# A nanobody against the SEA domain of mouse perlecan

Our starting design was a 122-residue nanobody, seated against the strands and adjoining loops of the SEA domain of mouse basement membrane-specific heparan sulfate proteoglycan core protein, or perlecan. Every structure and outcome here reflects a computed view of the interface, not a laboratory measurement.

Target sequence: QMVYFRALVNFTRSIEYSPQLEDASAKEFREVSEAVVEKLEPEYRKIPGDQIVSVVFIKELDGWVFVELDVGSEGNADGSQIQEVLHTVVSSGSIGPYVTSPWGFKFRRLGT

Starting nanobody: EVQVVESGGGLVQPGGSLRLSCAASGFTFDEELGLIGWYRQAPGNQHERVAIIDPDGITYYPDSVKGRFTISRDNAKNTGYLQMNSLKSEDTAVYYCATFFLSDLGEFEKYWGQGTQVTVSS

Backbone model:
Amino acid sequence: QMVYFRALVNFTRSIEYSPQLEDASAKEFREVSEAVVEKLEPEYRKIPGDQIVSVVFIKELDGWVFVELDVGSEGNADGSQIQEVLHTVVSSGSIGPYVTSPWGFKFRRLGT
Amino acid sequence: EVQVVESGGGLVQPGGSLRLSCAASGFTFDEELGLIGWYRQAPGNQHERVAIIDPDGITYYPDSVKGRFTISRDNAKNTGYLQMNSLKSEDTAVYYCATFFLSDLGEFEKYWGQGTQVTVSS
Repeated sequence: QMVYFRALVNFTRSIEYSPQLEDASAKEFREVSEAVVEKLEPEYRKIPGDQIVSVVFIKELDGWVFVELDVGSEGNADGSQIQEVLHTVVSSGSIGPYVTSPWGFKFRRLGT
Repeated sequence: EVQVVESGGGLVQPGGSLRLSCAASGFTFDEELGLIGWYRQAPGNQHERVAIIDPDGITYYPDSVKGRFTISRDNAKNTGYLQMNSLKSEDTAVYYCATFFLSDLGEFEKYWGQGTQVTVSS
């Protein structure tokens, strides 16, 4: 069955903030979501199970943009592999055209 | 409890310099000091962002102070600094420091200092 993990990722100031970023139906939100999925999907194919990535919320703190995302996994309930893939990508410093930083990284399993 | 204390304000002539300090204390071992920001407010105006720095040293400055103000931080002392050079009368304001913490659940908590007056006058 599907297990979900939620993460918070710091995109620094590399995304220009506008209120449309917080609107899941807006182009601005979709562009960030697509960049996240396109980067992570190949990396998650390298570990056991089937992982699905979705951006759930984008929030702003004084021009710094943080992205909340979920990783759903069927066949890999051990969050340590799920977390390590994501943390490695974030620590590499970029997702798509955006700069990322491991400062502020959070990762947790969601309840059933 | 988290405390934020500014210092370094005062009266200075146009063209002069001041260095503001912002010291944060009272947070628990589970709390991580994040952004440090300086803001100012002159009478009758809304707050203006002046400078912000994150733990990795990434900064922001509005055009009004870019090139004249420099923010820095000393992570070992949990202290931020704002070096203000080439001061103009338009820089007269109360300067506030704010610090931002990120909880284990990903929520932001912001703490403000009491403010320090900067007056640029001949």

Residues were numbered sequentially along each chain, not by an antibody scheme. The nanobody's Leu35, in CDR1, lay against target Leu61, Trp64 and Trp103, and CDR2 gathered around the same tryptophans. From CDR3, Phe108 rested on target Lys59, Leu61 and Phe66, while Leu102 reached target Leu8, Gly104 and Lys106. The binder's Arg49 and Lys110 formed salt bridges with target Asp62. Each design was compared with the best so far, which we will call the parent sequence.

Design 1. With P55I, D56N and Y60Q in place, predicted binding fell sharply. In the parent's CDR2, Pro55 had rested on target Trp103, Asp56 had hydrogen-bonded to target Ser101, and Tyr60 had lain against target Arg13 and Trp64. The new design could not be placed reliably, and no single change could be blamed.

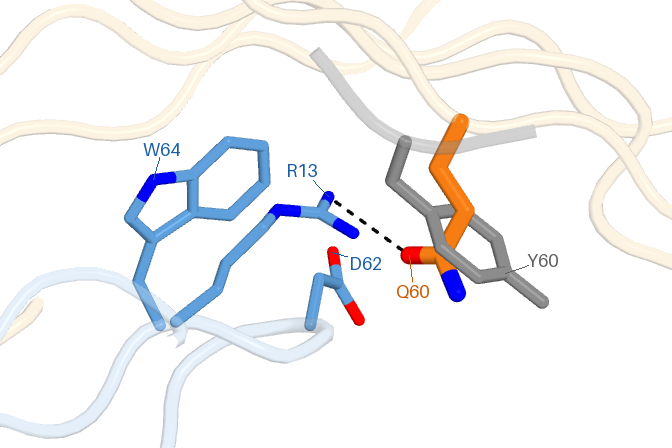
Y60Q near target Arg13, Asp62 and Trp64, with the old side chain gray, the new one orange and target residues blue. The close-ups each come from a single predicted structure, whose polar contacts are dashed; the text goes by what most predictions agree on, which may be fewer bonds.

Design 2. When P55L alone was introduced, modelled binding declined steeply, leaving no dependable pose. Proline's compact ring had met target Trp103. Leucine is also hydrophobic, so the loss suggested that proline's shape, or its restraint of the backbone, was what mattered.

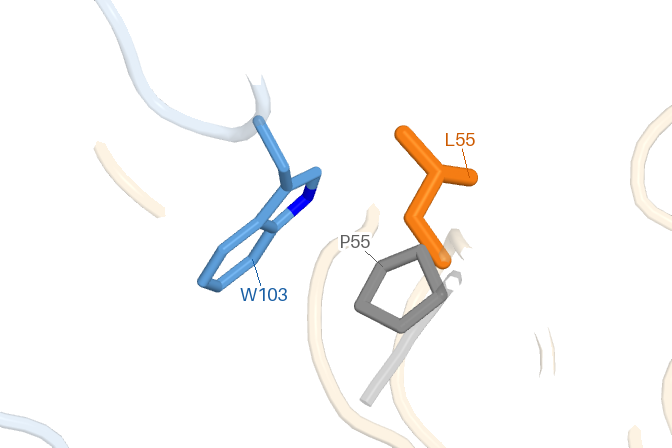
P55L beside target Trp103.

Design 3. Under D104V and L105D, in CDR3, the interaction was predicted to be disfavoured. Valine could not keep Asp104's salt bridge to target Lys106, and aspartate lost Leu105's light touch on target Arg108. Binder Asp54 also lost its packing against target Trp103, so the cost may have spread beyond the changed loop.

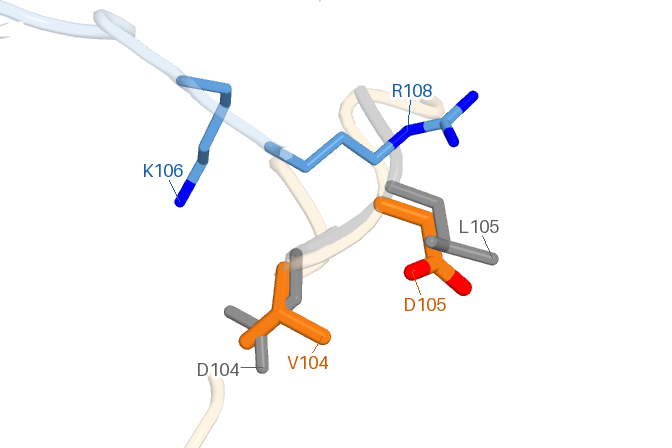
D104V and L105D with target Lys106 and Arg108.

Design 4. With I58V in place, computed binding stayed about level, and the parent sequence was kept. The shorter CDR2 side chain still met target Trp64 but no longer reached target Thr12, a contact that apparently counted for little.

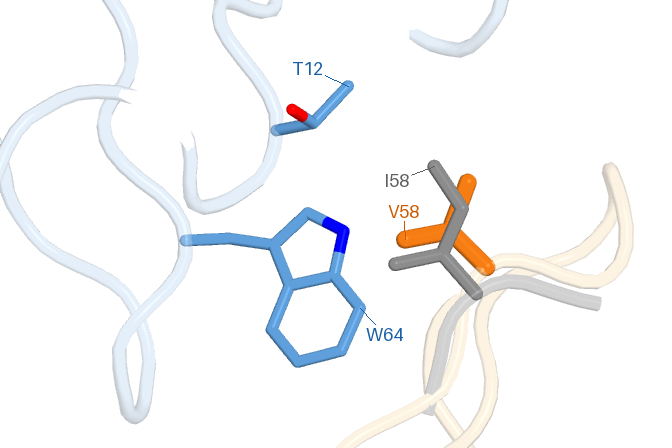
I58V with target Thr12 and Trp64.

Design 5. When F100E and L102I were introduced into CDR3, predicted binding improved, and this became the parent sequence. Glu100 kept phenylalanine's contact with target Leu61, though it brought a like charge near target Asp62. Ile102 retained target Leu8 and Lys106, exchanged target Gly104 for Phe66 and Trp103, and added a backbone hydrogen bond to that lysine. These gains may have outweighed the loss of binder Asp104's salt bridge, but this design could not separate the two changes.

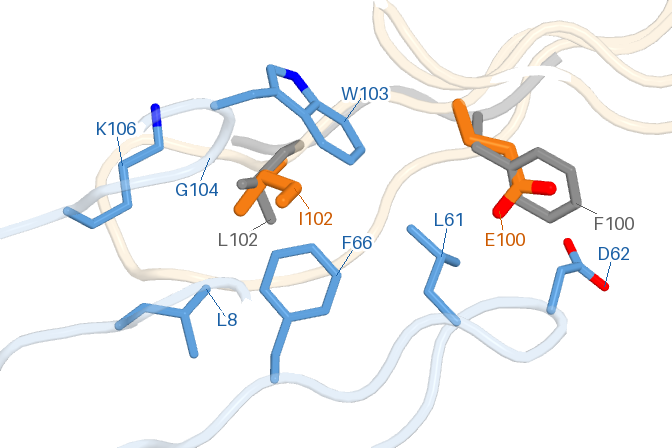
L102I and F100E among target Leu8, Leu61, Asp62, Phe66, Trp103 and Lys106.

Design 6. Under D104S, the modelled interaction was essentially unaffected, and the change was not kept. Binder Asp104 now only grazed target Lys106, and serine did the same, so the charge seemed dispensable in this parent.

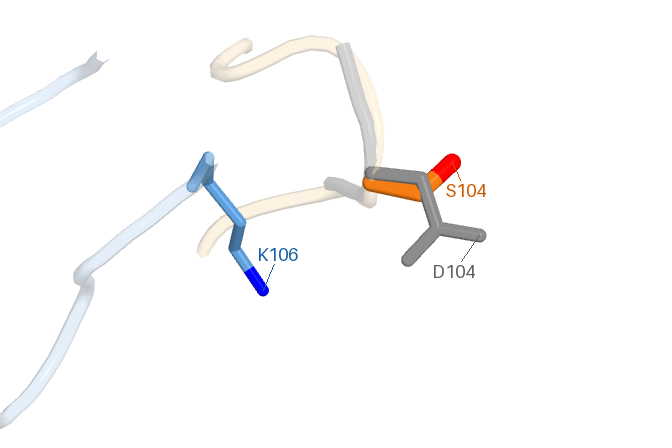
D104S beside target Lys106.

Design 7. With F29P, I58S and D104S in place, predicted binding rose, and all three were carried forward. Binder position 29 made no lasting target contact before or after, and position 104 still grazed target Lys106. Ser58 gave up isoleucine's packing against target Thr12, Arg13 and Trp64, only brushing the last. The gains came elsewhere: binder Glu32 hydrogen-bonded to the backbone of target Gly104, binder Asp54 did so to target Trp103, and binder Ile102 reached target Leu61. Perhaps the loops had settled differently, though which change was responsible remained open.

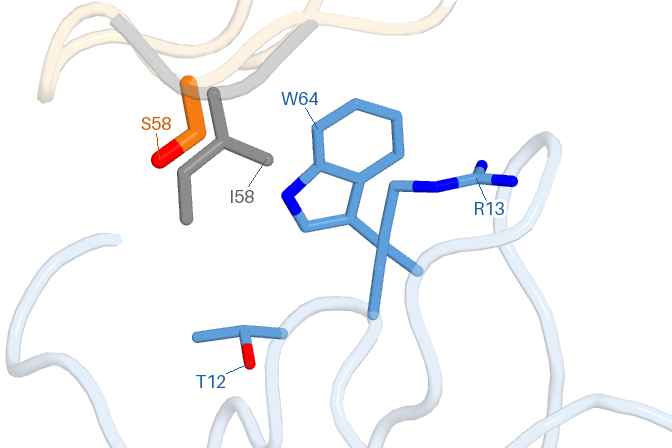
I58S with target Thr12, Arg13 and Trp64.

Design 8. When D54F, P55R and I102L were introduced, expected binding declined greatly, and no reliable pose emerged. Binder Asp54 had hydrogen-bonded to target Trp64 and Trp103, which a phenylalanine side chain cannot do. Binder Pro55 and Ile102 had also touched that second tryptophan, so all three changes plausibly disturbed one patch.

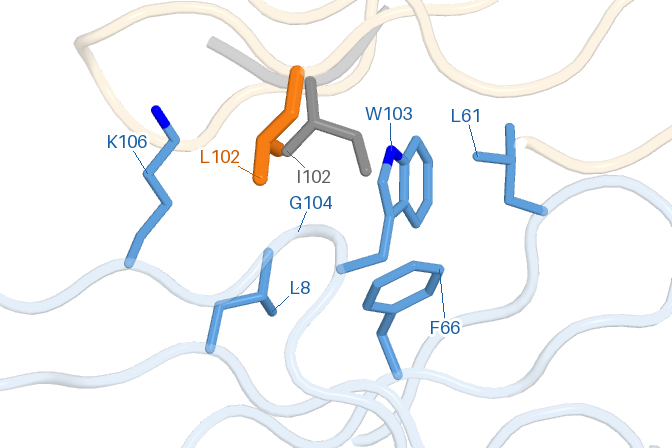
I102L among target Leu8, Leu61, Phe66, Trp103 and Lys106.

Design 9. Under I102L and F108P, the computed interaction was strongly disfavoured, and the binder's placement became uncertain. Both original CDR3 residues had contacted target Leu61 and Phe66. Proline removed a broad aromatic face and may have bent the loop, although the leucine could have contributed too.

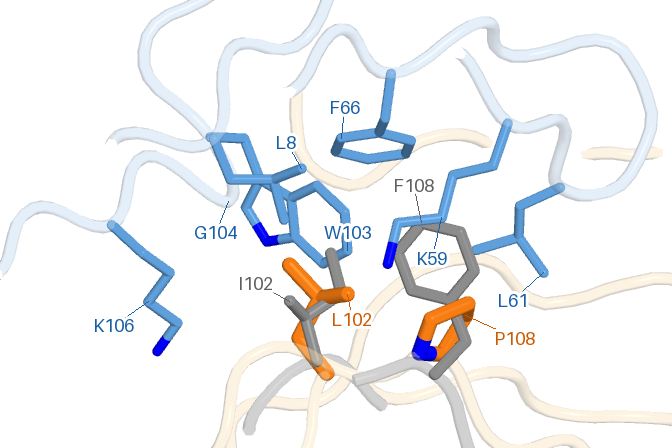
I102L and F108P with target Lys59, Leu61, Phe66, Trp103 and Lys106.

Design 10. With T59A in place, predicted binding rose slightly, giving a new parent sequence. Thr59, in CDR2, had skimmed target Arg13, whereas alanine made no consistent contact. Its neighbour Tyr60 gained packing against target Trp64, while binder Tyr39 lost a hydrogen bond to target Asp62 and binder Ile102 left target Phe66. This exchange did not clearly explain the small gain.

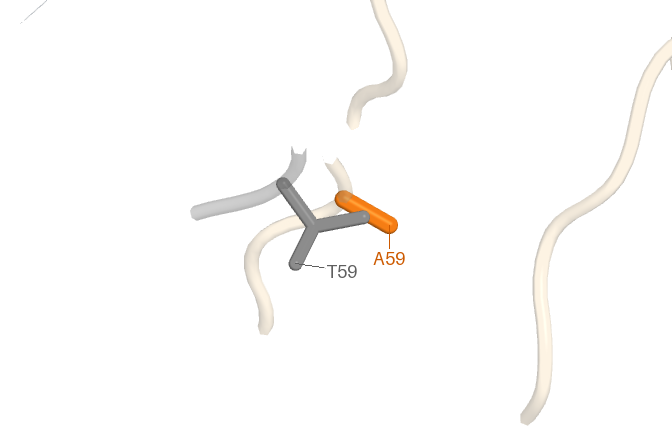
T59A, with no target residue near enough to be drawn.

Design 11. When E32W, L35M and E100K were introduced, modelled binding declined sharply, with no trustworthy pose. Tryptophan removed the carboxylate that had held target Lys106 and the backbone of target Gly104, and methionine altered the contact with target Leu61, Trp64 and Trp103. A lysine near target Asp62 looked attractive on charge alone, but any benefit was hidden in this combination.

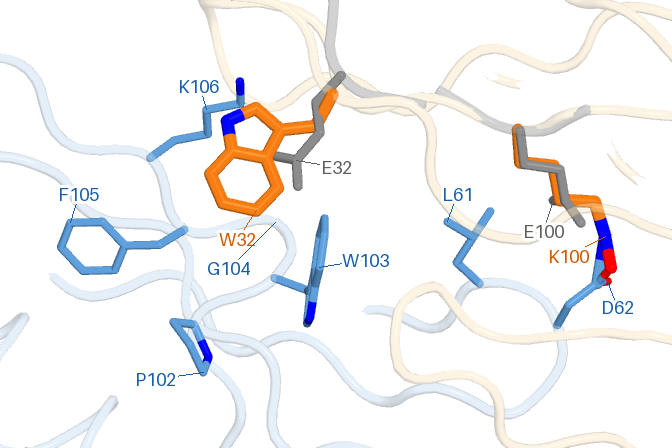
E32W and E100K with target Leu61, Asp62, Trp103, Gly104 and Lys106.

Design 12. Under I102L alone, the interaction was predicted to be heavily disfavoured. Isoleucine had lain against target Trp103 and Lys106; leucine kept the lysine but left the tryptophan for target Leu8 and Gly104. Binder Asp54 also lost its hydrogen bond to target Trp103, and binder Leu105 came away from target Arg108. Isoleucine and leucine are isomers, so branching next to the backbone probably made the better fit. This also suggested that L102I had contributed in design 5.

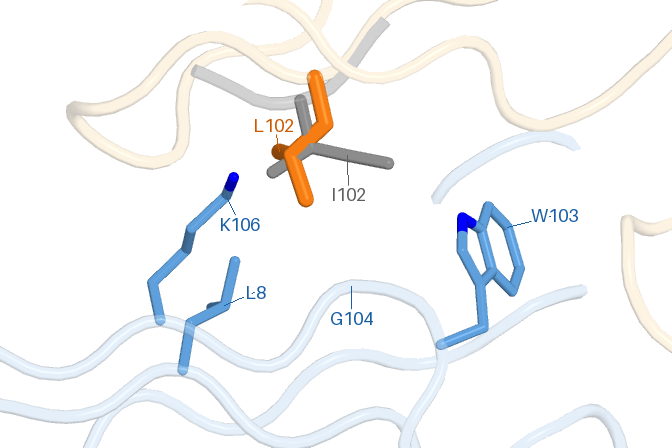
I102L with target Leu8, Trp103, Gly104 and Lys106.

Design 13. With L35D in place, computed binding fell steeply, and the complex could not be modelled with confidence. Binder Leu35 had nestled among target Leu61, Trp64 and Trp103. Aspartate offered less nonpolar surface and a charge that is costly to bury, a likely mismatch for that patch.

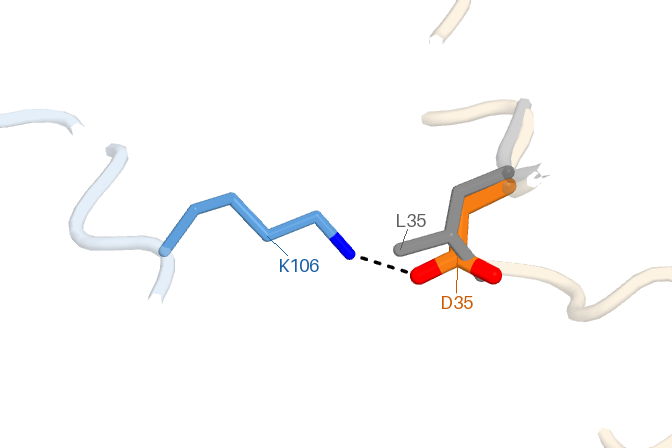
L35D with target Lys106, the old binder laid onto the new pose.

Design 14. When E32V, D54F and P55L were introduced, predicted binding declined severely, without a settled pose. The binder lost the acidic groups that had engaged target Gly104, Lys106, Trp64 and Trp103, along with the proline beside the last of these. Hydrophobic bulk seemed a poor substitute, though P55L had already been costly alone.

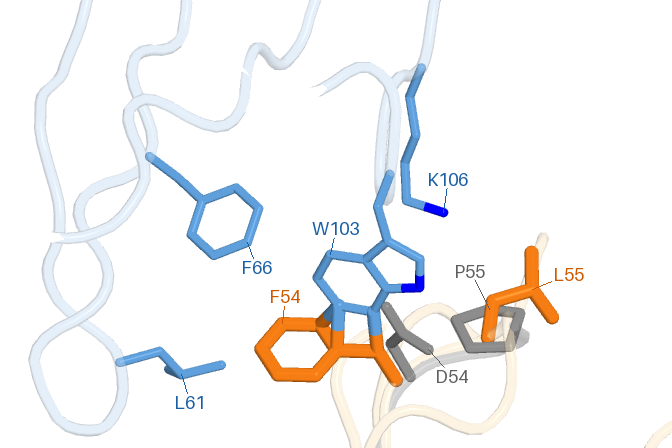
D54F and P55L with target Leu61, Phe66, Trp103 and Lys106, the old binder laid onto the new pose.

Design 15. Under E32V, S58F and F108P, the modelled interaction was strongly disfavoured. Val32 lost glutamate's bonds to target Gly104 and Lys106, while Phe58, like serine, merely brushed target Trp64. Pro108 kept target Leu61 but lost target Lys59 and Phe66. Binder Asp54 and Ile102 both let go of target Trp103, and new CDR3 contacts elsewhere apparently could not compensate.

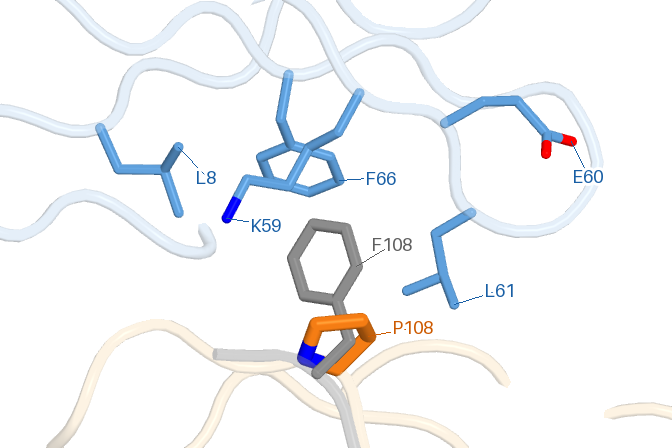
F108P with target Leu8, Lys59, Glu60, Leu61 and Phe66.

Design 16. With Y60W and I102Y in place, expected binding fell a long way, and no pose was convincing. Binder Tyr60 had met target Arg13 and Trp64, and binder Ile102 had met target Trp103 and Lys106. Both replacements were larger, so crowding at either site was a possible cause.

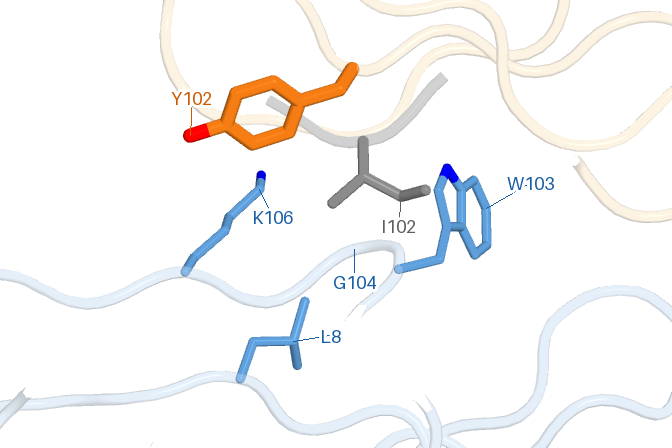
I102Y with target Leu8, Trp103, Gly104 and Lys106.

Design 17. When E32V, L35M and D56H were introduced, computed binding declined greatly, leaving the pose unresolved. The changes removed binder Glu32's charge, put a more flexible chain at the target's tryptophan patch, and replaced the aspartate bonded to target Ser101. Any of these could have mattered.

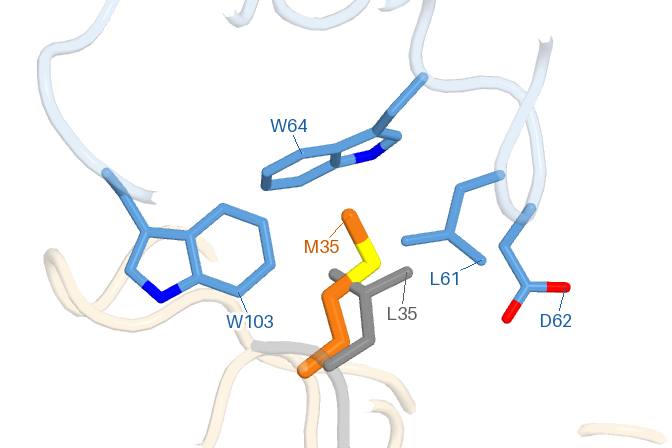
L35M with target Leu61, Asp62, Trp64 and Trp103.

Design 18. Under D54L and S103D, the interaction was predicted to be much less favourable. Leu54 still touched target Trp64 but lost aspartate's hydrogen bonds to both tryptophans. Binder Asp103, like serine, only skimmed target Lys106. Binder Glu32 also lost its bonds to target Gly104 and Lys106, and binder Leu35 left target Trp64, suggesting that the interface had shifted.

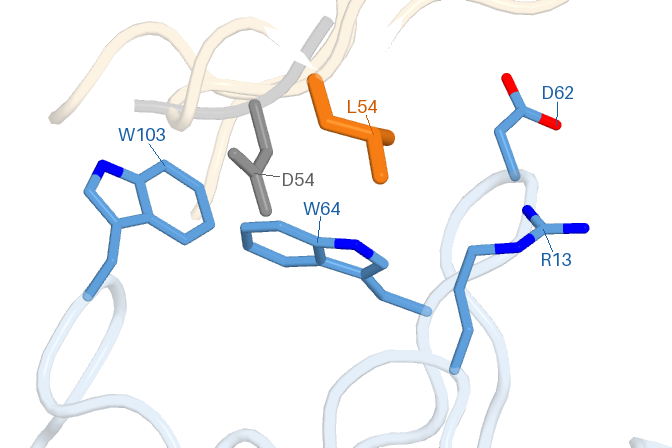
D54L with target Arg13, Asp62, Trp64 and Trp103.

Design 19. With D54F, E100L and F108P in place, predicted binding fell sharply, and the binder found no reliable position. Leucine removed the like charge near target Asp62, but any relief was probably outweighed by losing binder Asp54's hydrogen bonds, binder Phe108's aromatic surface, or both.

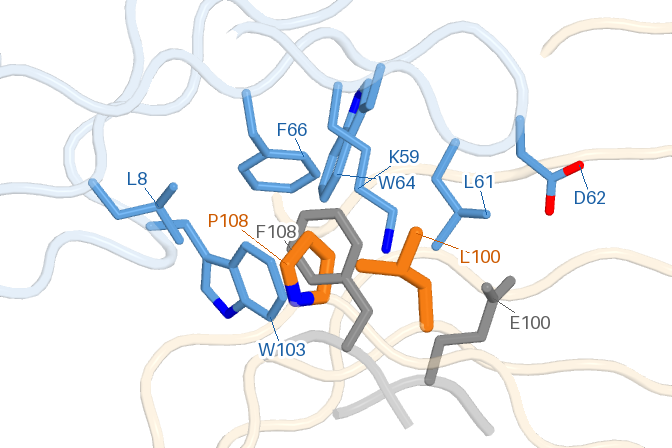
F108P and E100L with target Lys59, Leu61, Asp62, Trp64 and Phe66.

The best overall was design 10, which carried F29P, I58S, T59A, F100E, L102I and D104S. It was predicted to bind far better than the start, with a confidently modelled interface.

Final nanobody: EVQVVESGGGLVQPGGSLRLSCAASGFTPDEELGLIGWYRQAPGNQHERVAIIDPDGSAYYPDSVKGRFTISRDNAKNTGYLQMNSLKSEDTAVYYCATEFISSLGEFEKYWGQGTQVTVSS

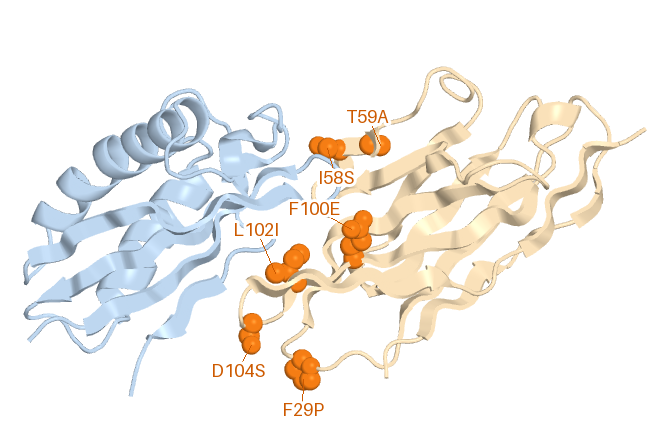
The whole final complex, with the target pale blue, the binder pale orange and side chains that differ from the start as orange spheres.

So what did this target want? The predictions favoured closely fitted nonpolar side chains around target Leu61, Trp64 and Trp103. The clearest evidence, from single changes, supported the binder's Leu35, Pro55 and Ile102: a charge at 35, or even leucine at 55 or 102, was very costly.

Around that core, the favoured binder used Asp54 to hydrogen-bond to both target tryptophans, Glu32 to engage target Gly104 and Lys106, and aromatic Phe108 to cover target Lys59, Leu61 and Phe66. These, like binder Asp56 and Tyr60, were changed only in combinations, so their individual worth was less certain. Binder Arg49 and Lys110 supplied positive charge at target Asp62 but were never varied.

Binder positions 58, 59 and 104 accepted smaller side chains. Beyond those, the predictions favoured keeping the acidic hydrogen-bonding groups, avoiding proline at 108, and resisting extra bulk around the target's tryptophans, where shape appeared to count for more than hydrophobicity alone.